# Shaping a minibinder against a bacterial methyltransferase

A cysteine on a β-strand, with a helix running alongside, marked the site studied here. The target was a class I SAM-dependent methyltransferase from Arthrobacter crystallopoietes, possibly one domain of the full protein, and the binder was a 70-residue miniprotein. The structures and binding effects below, however plausible, were all computed rather than measured.

Target sequence: MKLTAGSVPLRVRRAVEMLALRPEQAVLEIGGGTGAAASLICAQLKTGRYLGIDRSEKAVAASRQRLAGFVDRGTAEVRRAALEHTALESDGPFGTAFAINVNLFWTRNAVDELRSIARVLTDDGVLRLFFEPPPGSPAQRIVEQVSVNLAKAGFESTCTIQPLGSSLLVAFHAVSANH

Starting binder: MLKKMKIKIKGKEDEKGDILLTMTIELEDGIIHVVQVFRKGNKPISEEELKKLVKKLMRRVKKVVEEINK

This is the structural model for those sequences.
């Protein structure tokens, strides 16, 4: 299946590029939506696998339809689940976990959710969090709140803020010190 | 081929005694790298604890600068 980068939002294309995935990796997406990132990722995977979770039944249905070939081959699984209410331990380990525009990581105390992700990462696994700040929300607020949540959950992290068209992309790179 | 960088450091303590130290590295192409260390606290930080926190920040900044210059 060809990559259709032109039909995918710029924030998603940039985020997937920044993941720098290897074809054998197991990848977890939190808040996978309608499967835009998943379609790009699954096209890169050979022996690897993708698991996407999203709380929206409508989004999951759309994502499964978009990814139907990959689901049929066993490369992809899409599940209706809320991160705060789901156990992922039997689904791991993952070399990469990521989320794009999942606002709970900066709008709430997300420490328990982040600890759950940490438990399903490999020893050298990476959590990547990406945000295109909404209107009226400064990028710096996202940086501060996510950094604090990550630190409290036992992650060491860095981030970048970069131009994204007429907007910004805030991108975190986080590794867990404790598994 | 070292890249030109603007570097700023900032410390912030909140009402609960939590401390966030931030270093930003702004590149000429507009990309900003942010390195932060956080210390949860319910008491004033000692000079010794602060020195350790600053050392931790500087170690992480060194890694980021090395990656920038690859």
């Amino acid at each position: 299946m060809k990559l259709t980068a032109g039909s995918v939002p710029l924030r998603v294309r940039r985020a997937v590029e920044m993941l720098a995935l290897r074809p054998e990796q197991a990848v977890l997406e939190i808040g996978g939506g309608t499967g835009a990132a998943a379609s790009l990722i699954c096209a890169q995977l050979k022996t690897g696998r993708y698991l996407g979770i999203d709380r929206s039944e409508k989004a999951v249905a759309a994502s499964r339809q978009r990814l139907a070939g990959f689901v049929d081959r066993g490369t992809a699984e899409v599940r209706r689940a809320a991160l705060e209410h789901t156990a992922l331990e039997s689904d791991g380990p993952f070399g990469t976990a990521f989320a794009i525009n999942v606002n709970l990581f900066w709008t709430r105390n997300a420490v328990d959710e982040l600890r759950s992700i940490a438990r399903v990462l490999t020893d050298d696994g990476v959590l990547r969090l990406f945000f295109e700040p909404p209107p009226g929300s400064p990028a710096q607020r996202i940086v501060e709140q996510v950094s604090v949540n990550l630190a409290k959950a036992g992650f060491e992290s860095t981030c970048t803020i970069q131009p994204l068209g007429s907007s910004l992309l805030v991108a975190f790179h986080a590794v867990s010190a404790n598994h | 081929m070292l890249k030109k960088m603007k570097i700023k450091i900032k410390g912030k303590e909140d009402e609960k005694g939590d401390i966030l130290l931030t270093m930003t590295i702004e590149l000429e192409d507009g990309i900003i790298h942010v390195v932060q260390v956080f210390r949860k606290g319910n008491k004033p930080i000692s000079e010794e604890e602060l020195k350790k926190l600053v050392k931790k920040l500087m170690r992480r900044v060194k890694k980021v600068v090395e990656e920038i210059n690859k």

Residues numbered up to 70 belong to the binder, and those from 140 upward to the target. Initially, the binder's third strand paired with the target strand through backbone hydrogen bonds from Ile32 to Ile161 and from Val34 to Cys159. Each step was compared with the parent, the best design up to that point.

## Step 1. Val35His + Arg60His + Val64Leu

Val35, on the third strand, had no steady target contact. On the binder's helix, Arg60 hydrogen-bonded to the Ser157 backbone and Val64 grazed Thr158. The variant was predicted to bind less tightly than the parent. His35 packed on Thr158 and Ile31 on Thr160, but His60 only brushed Thr158 and Leu64 made no lasting contact. Losing arginine's long reach may have contributed.

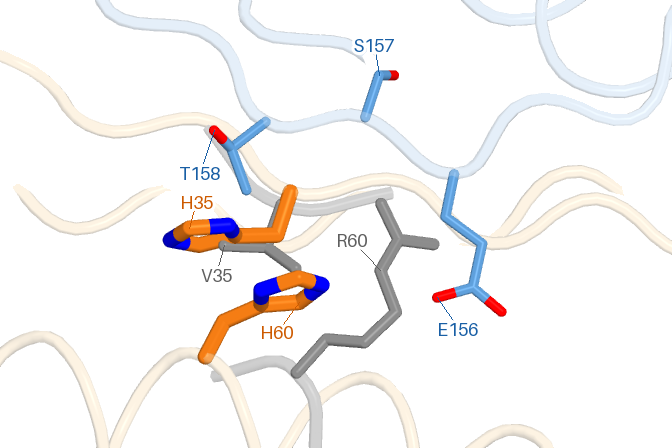
Arg60His and Val35His near target Glu156, Ser157 and Thr158, with old side chains gray, new ones orange and target residues blue. The close-ups each come from a single predicted structure, whose polar contacts are dashed; the text goes by what most predictions agree on, which may be fewer bonds.

## Step 2. His33Ala + Val34Leu + Phe38Gly

Along the third strand, His33 packed on Thr160, Val34 on Val143 and Cys159, and Phe38 on Ala151 and Lys152. Together these changes produced far weaker predicted binding, and the binder could not be placed reliably. Removing two rings probably cost packing surface, although the three effects could not be separated.

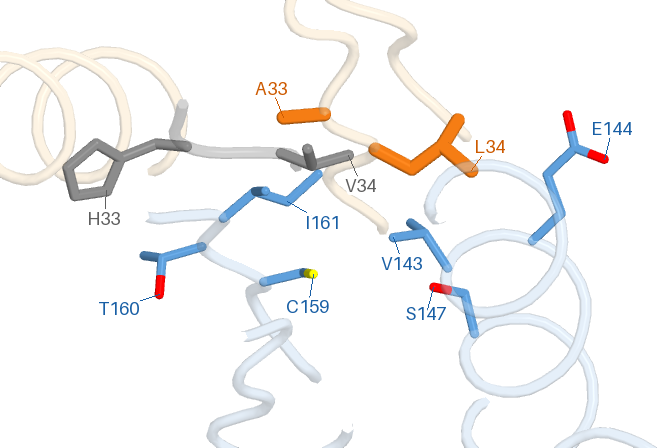
Val34Leu and His33Ala near target Val143, Cys159, Thr160 and Ile161.

## Step 3. Gly30Leu

Gly30, at the start of the third strand, lightly touched Ile161 and Pro163. The leucine variant was a far weaker binder in the model, with no dependable docking position. There may have been no room for a side chain, or the backbone may have needed a conformation that glycine adopts easily.

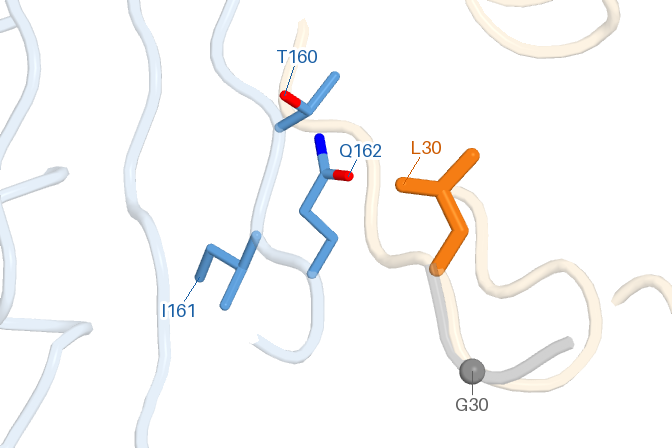
Gly30Leu near target Thr160, Ile161 and Gln162.

## Step 4. Lys40Glu

Lys40 sat in a loop without steady target contact. The model indicated improved binding, and this variant became the parent. Glu40 only grazed Lys152, but a negative charge plausibly suited that neighbor better than a positive one. Elsewhere, Gln36 gained packing on Ser147 and Val34 lost its packing on Cys159. Arg60 traded its Ser157 hydrogen bond for packing and a salt bridge with Glu156.

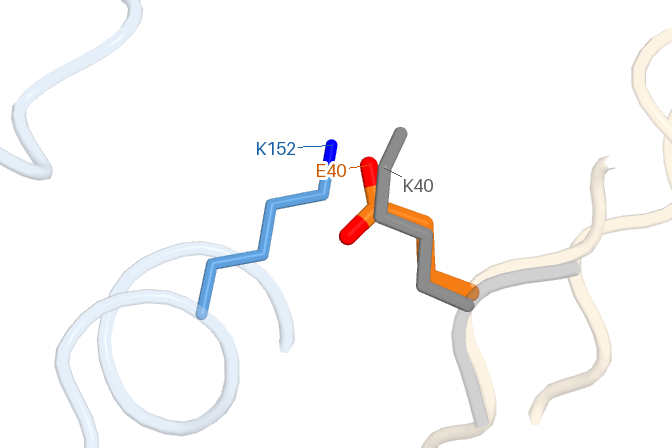
Lys40Glu near target Lys152.

## Step 5. Leu20Val + Val34Asp + Arg60Gln

Leu20, on the second strand, packed on Glu144 and Val148 of the target helix. Val34 packed on Val143 and Ile161, and Arg60 paired with Glu156. Predicted binding fell sharply, and no trustworthy complex emerged. Burying aspartate among nonpolar side chains was a likely cost, but the shorter residue at 20 and the lost charge at 60 could also have mattered.

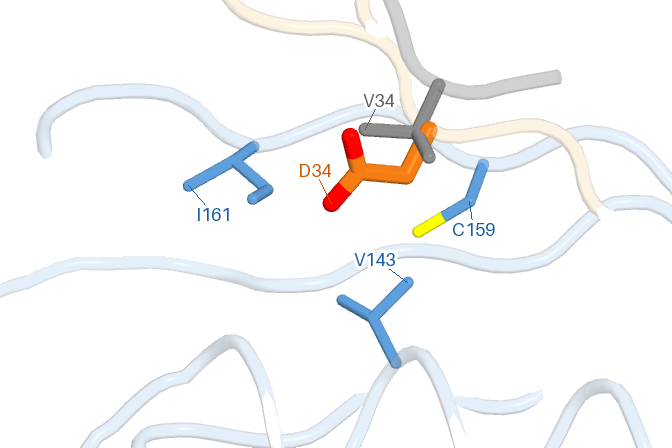
Val34Asp, laid onto the parent's pose, near target Val143, Cys159 and Ile161.

## Step 6. Phe38Tyr

Phe38 lay against Val148, Ala151 and Lys152 on the target helix. The tyrosine variant was expected to bind about as tightly as the parent and was not retained. Tyr38 packed on the same residues, suggesting that the ring did the work and the hydroxyl added little.

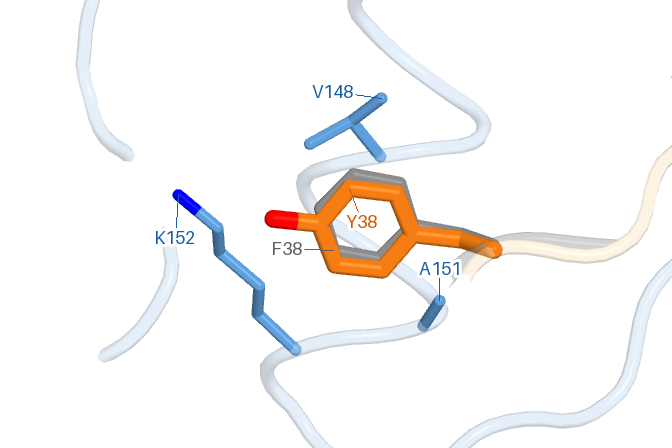
Phe38Tyr near target Val148, Ala151 and Lys152.

## Step 7. Gln36Pro

Gln36, on the third strand, both packed on and hydrogen-bonded to Ser147. Proline produced tighter predicted binding and was carried forward. Pro36 gave up the hydrogen bond but packed on Ser147 and Ser157. Val34 regained Cys159, Val35 packed on Thr158, and Asp18 formed a salt bridge with Lys152. Proline often disrupts strands, but here its compact, rigid ring apparently fitted between the target's helix and strand.

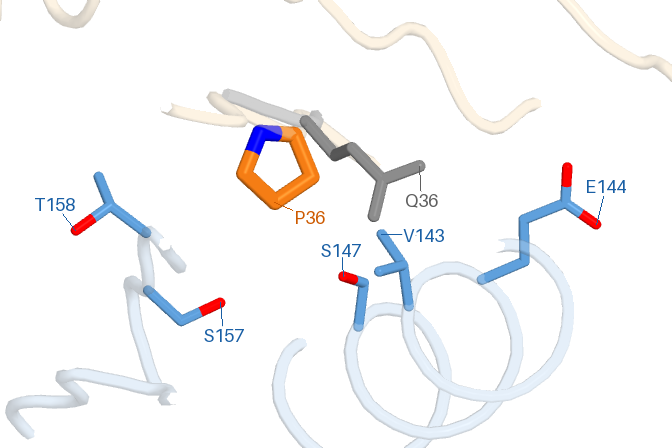
Gln36Pro near target Val143, Glu144, Ser147, Ser157 and Thr158.

## Step 8. Lys8Thr

Lys8, on the first strand, made no steady contact with the target. The variant was no different from the parent in computed binding, and lysine stayed. Thr8 also made no lasting contact, consistent with a position outside the interface.

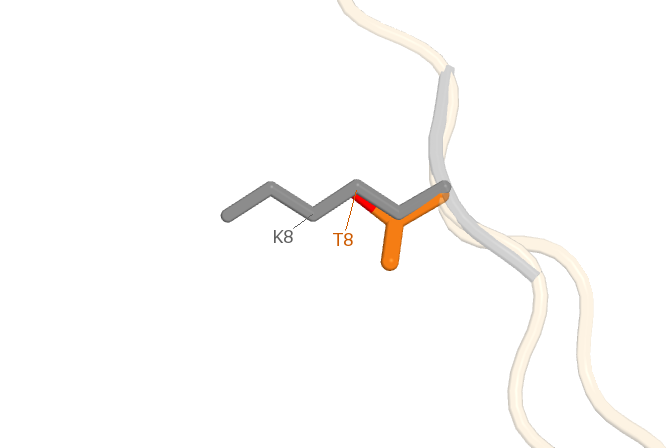
Lys8Thr, with no target residue close enough to be drawn.

## Step 9. Val34Ser + Arg60Tyr + Val64Leu

Val34 packed on Val143 and Cys159, Arg60 touched Glu156 and the Ser157 backbone, and Val64 grazed Thr158. The model showed severely impaired binding. Ser34 kept the backbone bond to Cys159 but lost the side-chain packing. Tyr60 packed on and hydrogen-bonded to Glu156 but did not bond to Ser157, while positions 35 and 64 lost Thr158. Strand pairing alone seemed insufficient without the surrounding side-chain contacts.

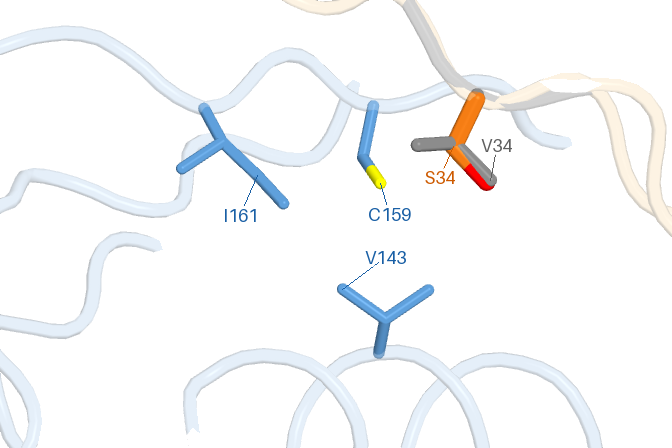
Val34Ser near target Val143, Cys159 and Ile161.

## Step 10. Leu20Gln

Leu20 rested on Glu144 and Val148. With glutamine there, predicted binding dropped steeply and the binder's placement became uncertain. Because this was the only change, it showed that position 20 mattered in the model. Glutamine is similar in size to leucine, so its polar amide was probably a poor partner for Val148 and the hydrocarbon portion of Glu144.

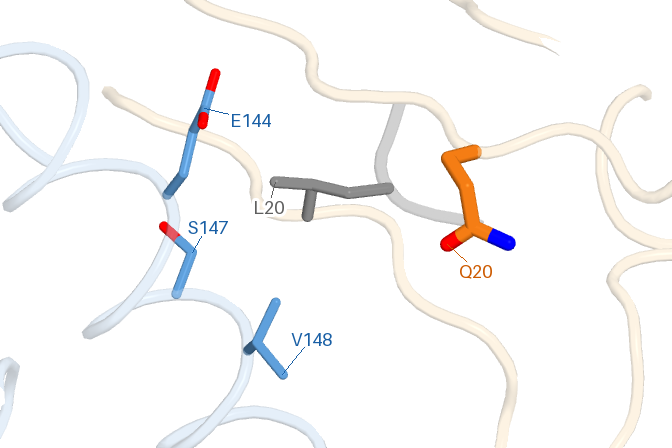
Leu20Gln, laid onto the parent's pose, near target Glu144, Ser147 and Val148.

## Step 11. Asp18Ala + Leu20Glu + Arg60Tyr

Asp18, on the second strand, formed a salt bridge with Lys152. Leu20 packed on the target helix, and Arg60 touched Glu156 and Ser157. The variant was predicted to bind far less tightly than the parent, and no convincing arrangement was found. Glu20 would have put a negative charge beside Glu144, a plausible penalty, although the other changes also removed polar interactions.

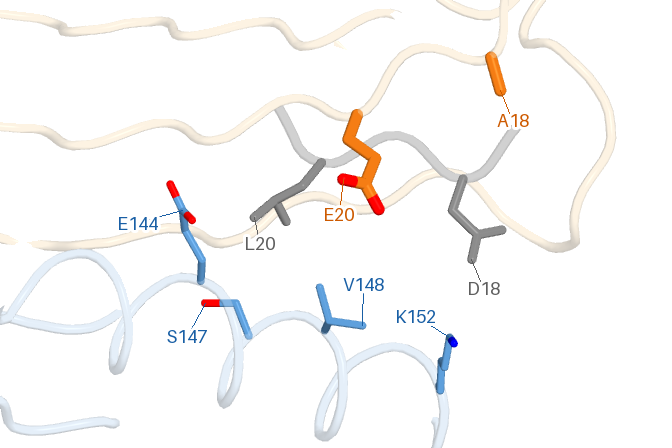
Leu20Glu and Asp18Ala, laid onto the parent's pose, near target Glu144, Val148 and Lys152.

## Step 12. Leu20Ala + Phe38Leu + Glu40Leu

Leu20 and Phe38 together covered the target helix from Glu144 to Lys152, and Glu40 brushed Lys152. The result was much weaker modelled binding. Ala20 had no steady contact, Leu38 reached only Val148, and Leu40 packed on Lys152. The Lys10–Glu144 and Asp18–Lys152 salt bridges disappeared, as did Pro36's packing on Ser157. The smaller side chains probably left too much of the helix uncovered.

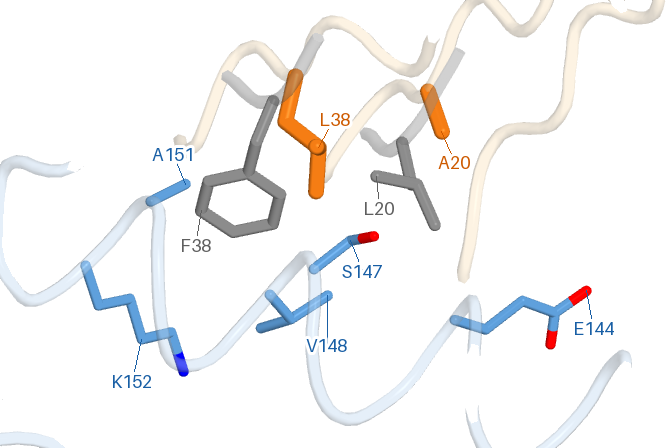
Phe38Leu and Leu20Ala near target Glu144, Val148, Ala151 and Lys152.

## Step 13. Phe38Trp + Arg60Asn + Val64Ile

Phe38 packed on Val148, Ala151 and Lys152, Arg60 touched Glu156 and Ser157, and Val64 barely reached Thr158. The variant was computed to be a weaker binder than the parent. Trp38 kept the ring's partners, Ile64 packed on Thr158, and Lys56 gained a salt bridge with Glu156. Asn60 hydrogen-bonded to Glu156 but lost arginine's packing and Ser157 bond, and Asp18 lost its bridge to Lys152. These losses may have outweighed the gains.

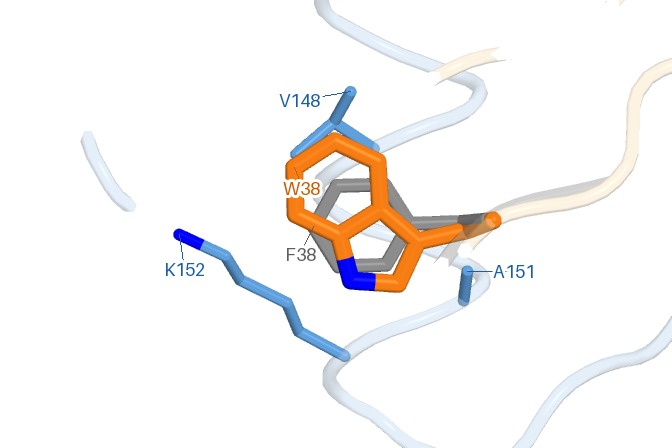
Phe38Trp near target Val148, Ala151 and Lys152.

## Step 14. Phe38Asp

The Phe38 ring covered Val148, Ala151 and Lys152. For aspartate, the model returned greatly impaired binding and no well-defined complex. Although Lys152 offered an opposite charge, this patch apparently needed a broad nonpolar surface, which a short carboxylate side chain could not supply.

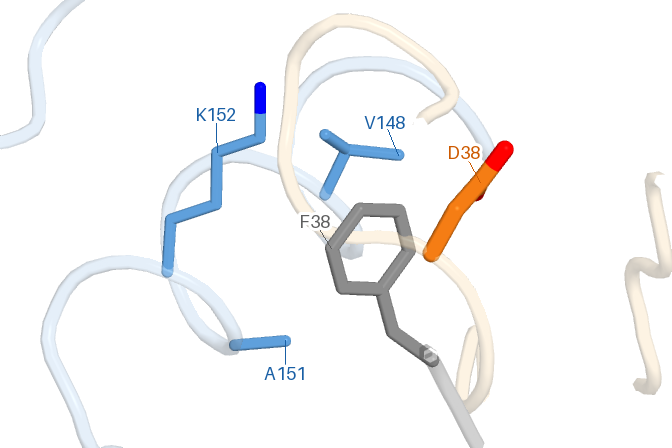
Phe38Asp, laid onto the parent's pose, near target Val148, Ala151 and Lys152.

## Step 15. Ile31Asn + Ile32Leu + Pro36Ala

Ile31 packed on Thr160, the Ile32 backbone bonded to Ile161, and Pro36 packed on Ser147 and Ser157. Expected binding went far down, with no reliable fit to the target. Replacing two strand-favoring isoleucines may have loosened the pairing strand, and alanine offered less surface than proline, but no single cause could be assigned.

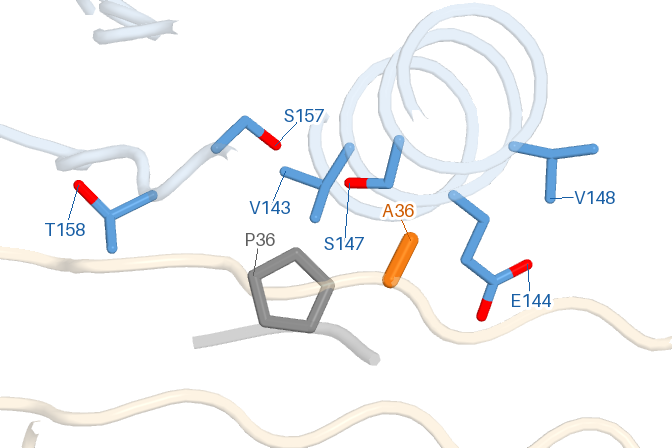
Pro36Ala, laid onto the parent's pose, near target Ser147, Ser157 and Thr158.

## Step 16. Pro36Asn

Pro36 sat between Ser147 and Ser157. The asparagine variant was predicted to bind less tightly than the parent. Asn36 hydrogen-bonded to Ser147 but lost proline's packing. Glu40 packed on Lys152, while Val35 lost Thr158 and Arg60 lost its Ser157 bond. As with the original glutamine, a hydrogen bond seemed worth less here than a snug fit.

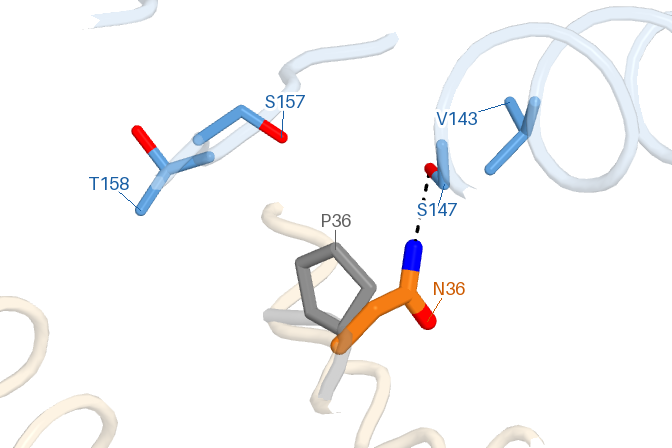
Pro36Asn near target Val143, Ser147, Ser157 and Thr158.

## Step 17. Asp18Ser + Met23Ala + Thr24Gln

On the second strand, Asp18 formed a salt bridge with Lys152, while Met23 and Thr24 had no steady target contact. The changes produced tighter predicted binding, and all three entered the parent. Ser18 and Ala23 made no lasting contact, but Gln24 hydrogen-bonded to Gln140, and Glu40 now packed on and formed a salt bridge with Lys152. The Lys10–Glu144 bridge and Val35's packing on Thr158 were lost. The new polar contacts may explain the gain, though no change was tested alone.

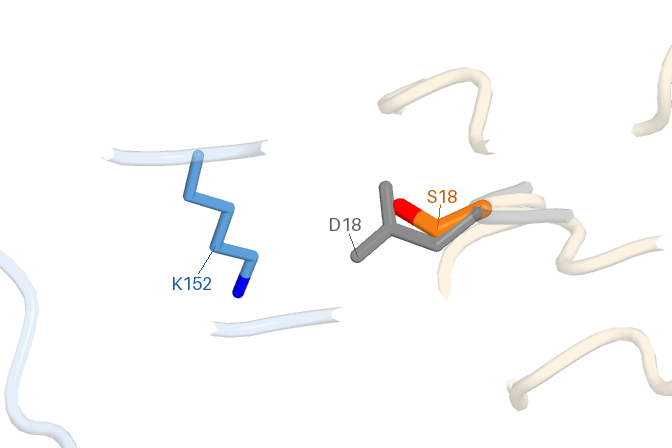
Asp18Ser near target Lys152.

## Step 18. Pro36Tyr

Pro36 still packed on Ser147 and Ser157. The tyrosine variant was modelled as a far weaker binder than the parent. Yet Tyr36 packed on both serines and hydrogen-bonded to Ser157, and Lys10 regained its bridge to Glu144, although Arg60 lost its packing on Glu156. The contacts did not explain so large a drop, though the bulky ring may have strained the fit.

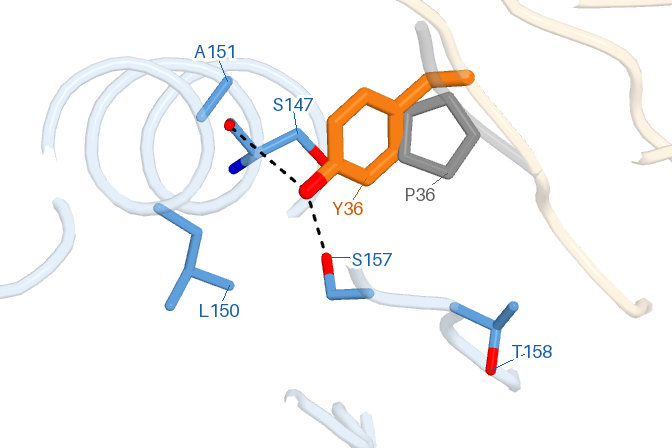
Pro36Tyr near target Ser147, Leu150, Ala151, Ser157 and Thr158.

## The resulting design and its lessons

The best design came from step 17 and carried Asp18Ser + Met23Ala + Thr24Gln + Gln36Pro + Lys40Glu. It was predicted to bind far better than the starting design, with a confidently modelled interface.

Final binder: MLKKMKIKIKGKEDEKGSILLTAQIELEDGIIHVVPVFREGNKPISEEELKKLVKKLMRRVKKVVEEINK

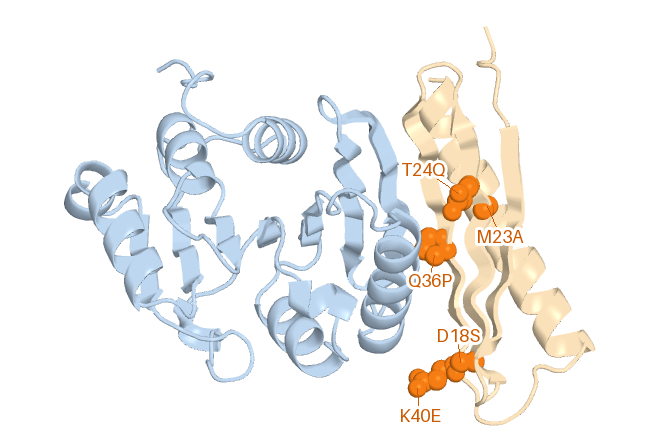
The whole final complex, with the target pale blue, the binder pale orange and side chains that differ from the start as orange spheres.

The predictions favored a binder that paired with the target strand while covering the neighboring helix. The backbones of Ile32 and Val34 supplied the pairing, with Ile31 and His33 packed on Thr160. Valine at 34 suited the nonpolar patch around Cys159 and Ile161, although its replacements were tested only alongside other changes. Against the helix, the model preferred leucine at 20 and phenylalanine or tyrosine at 38. Between helix and strand, compact proline at 36 outperformed glutamine, asparagine and tyrosine.

Around this core, the predictions favored complementary polar partners: Glu40 for Lys152, Lys12 for Glu144, and Arg60 for Glu156 and the Ser157 backbone, with Gln24 reaching Gln140. Of these, only Glu40 was tested by a single change. The features to avoid were bulk at Gly30 or Pro36, and small, polar or charged replacements at 20 and 38, and probably at 34. An extra hydrogen bond was no guarantee of better predicted binding, and close nonpolar fit was generally the better guide.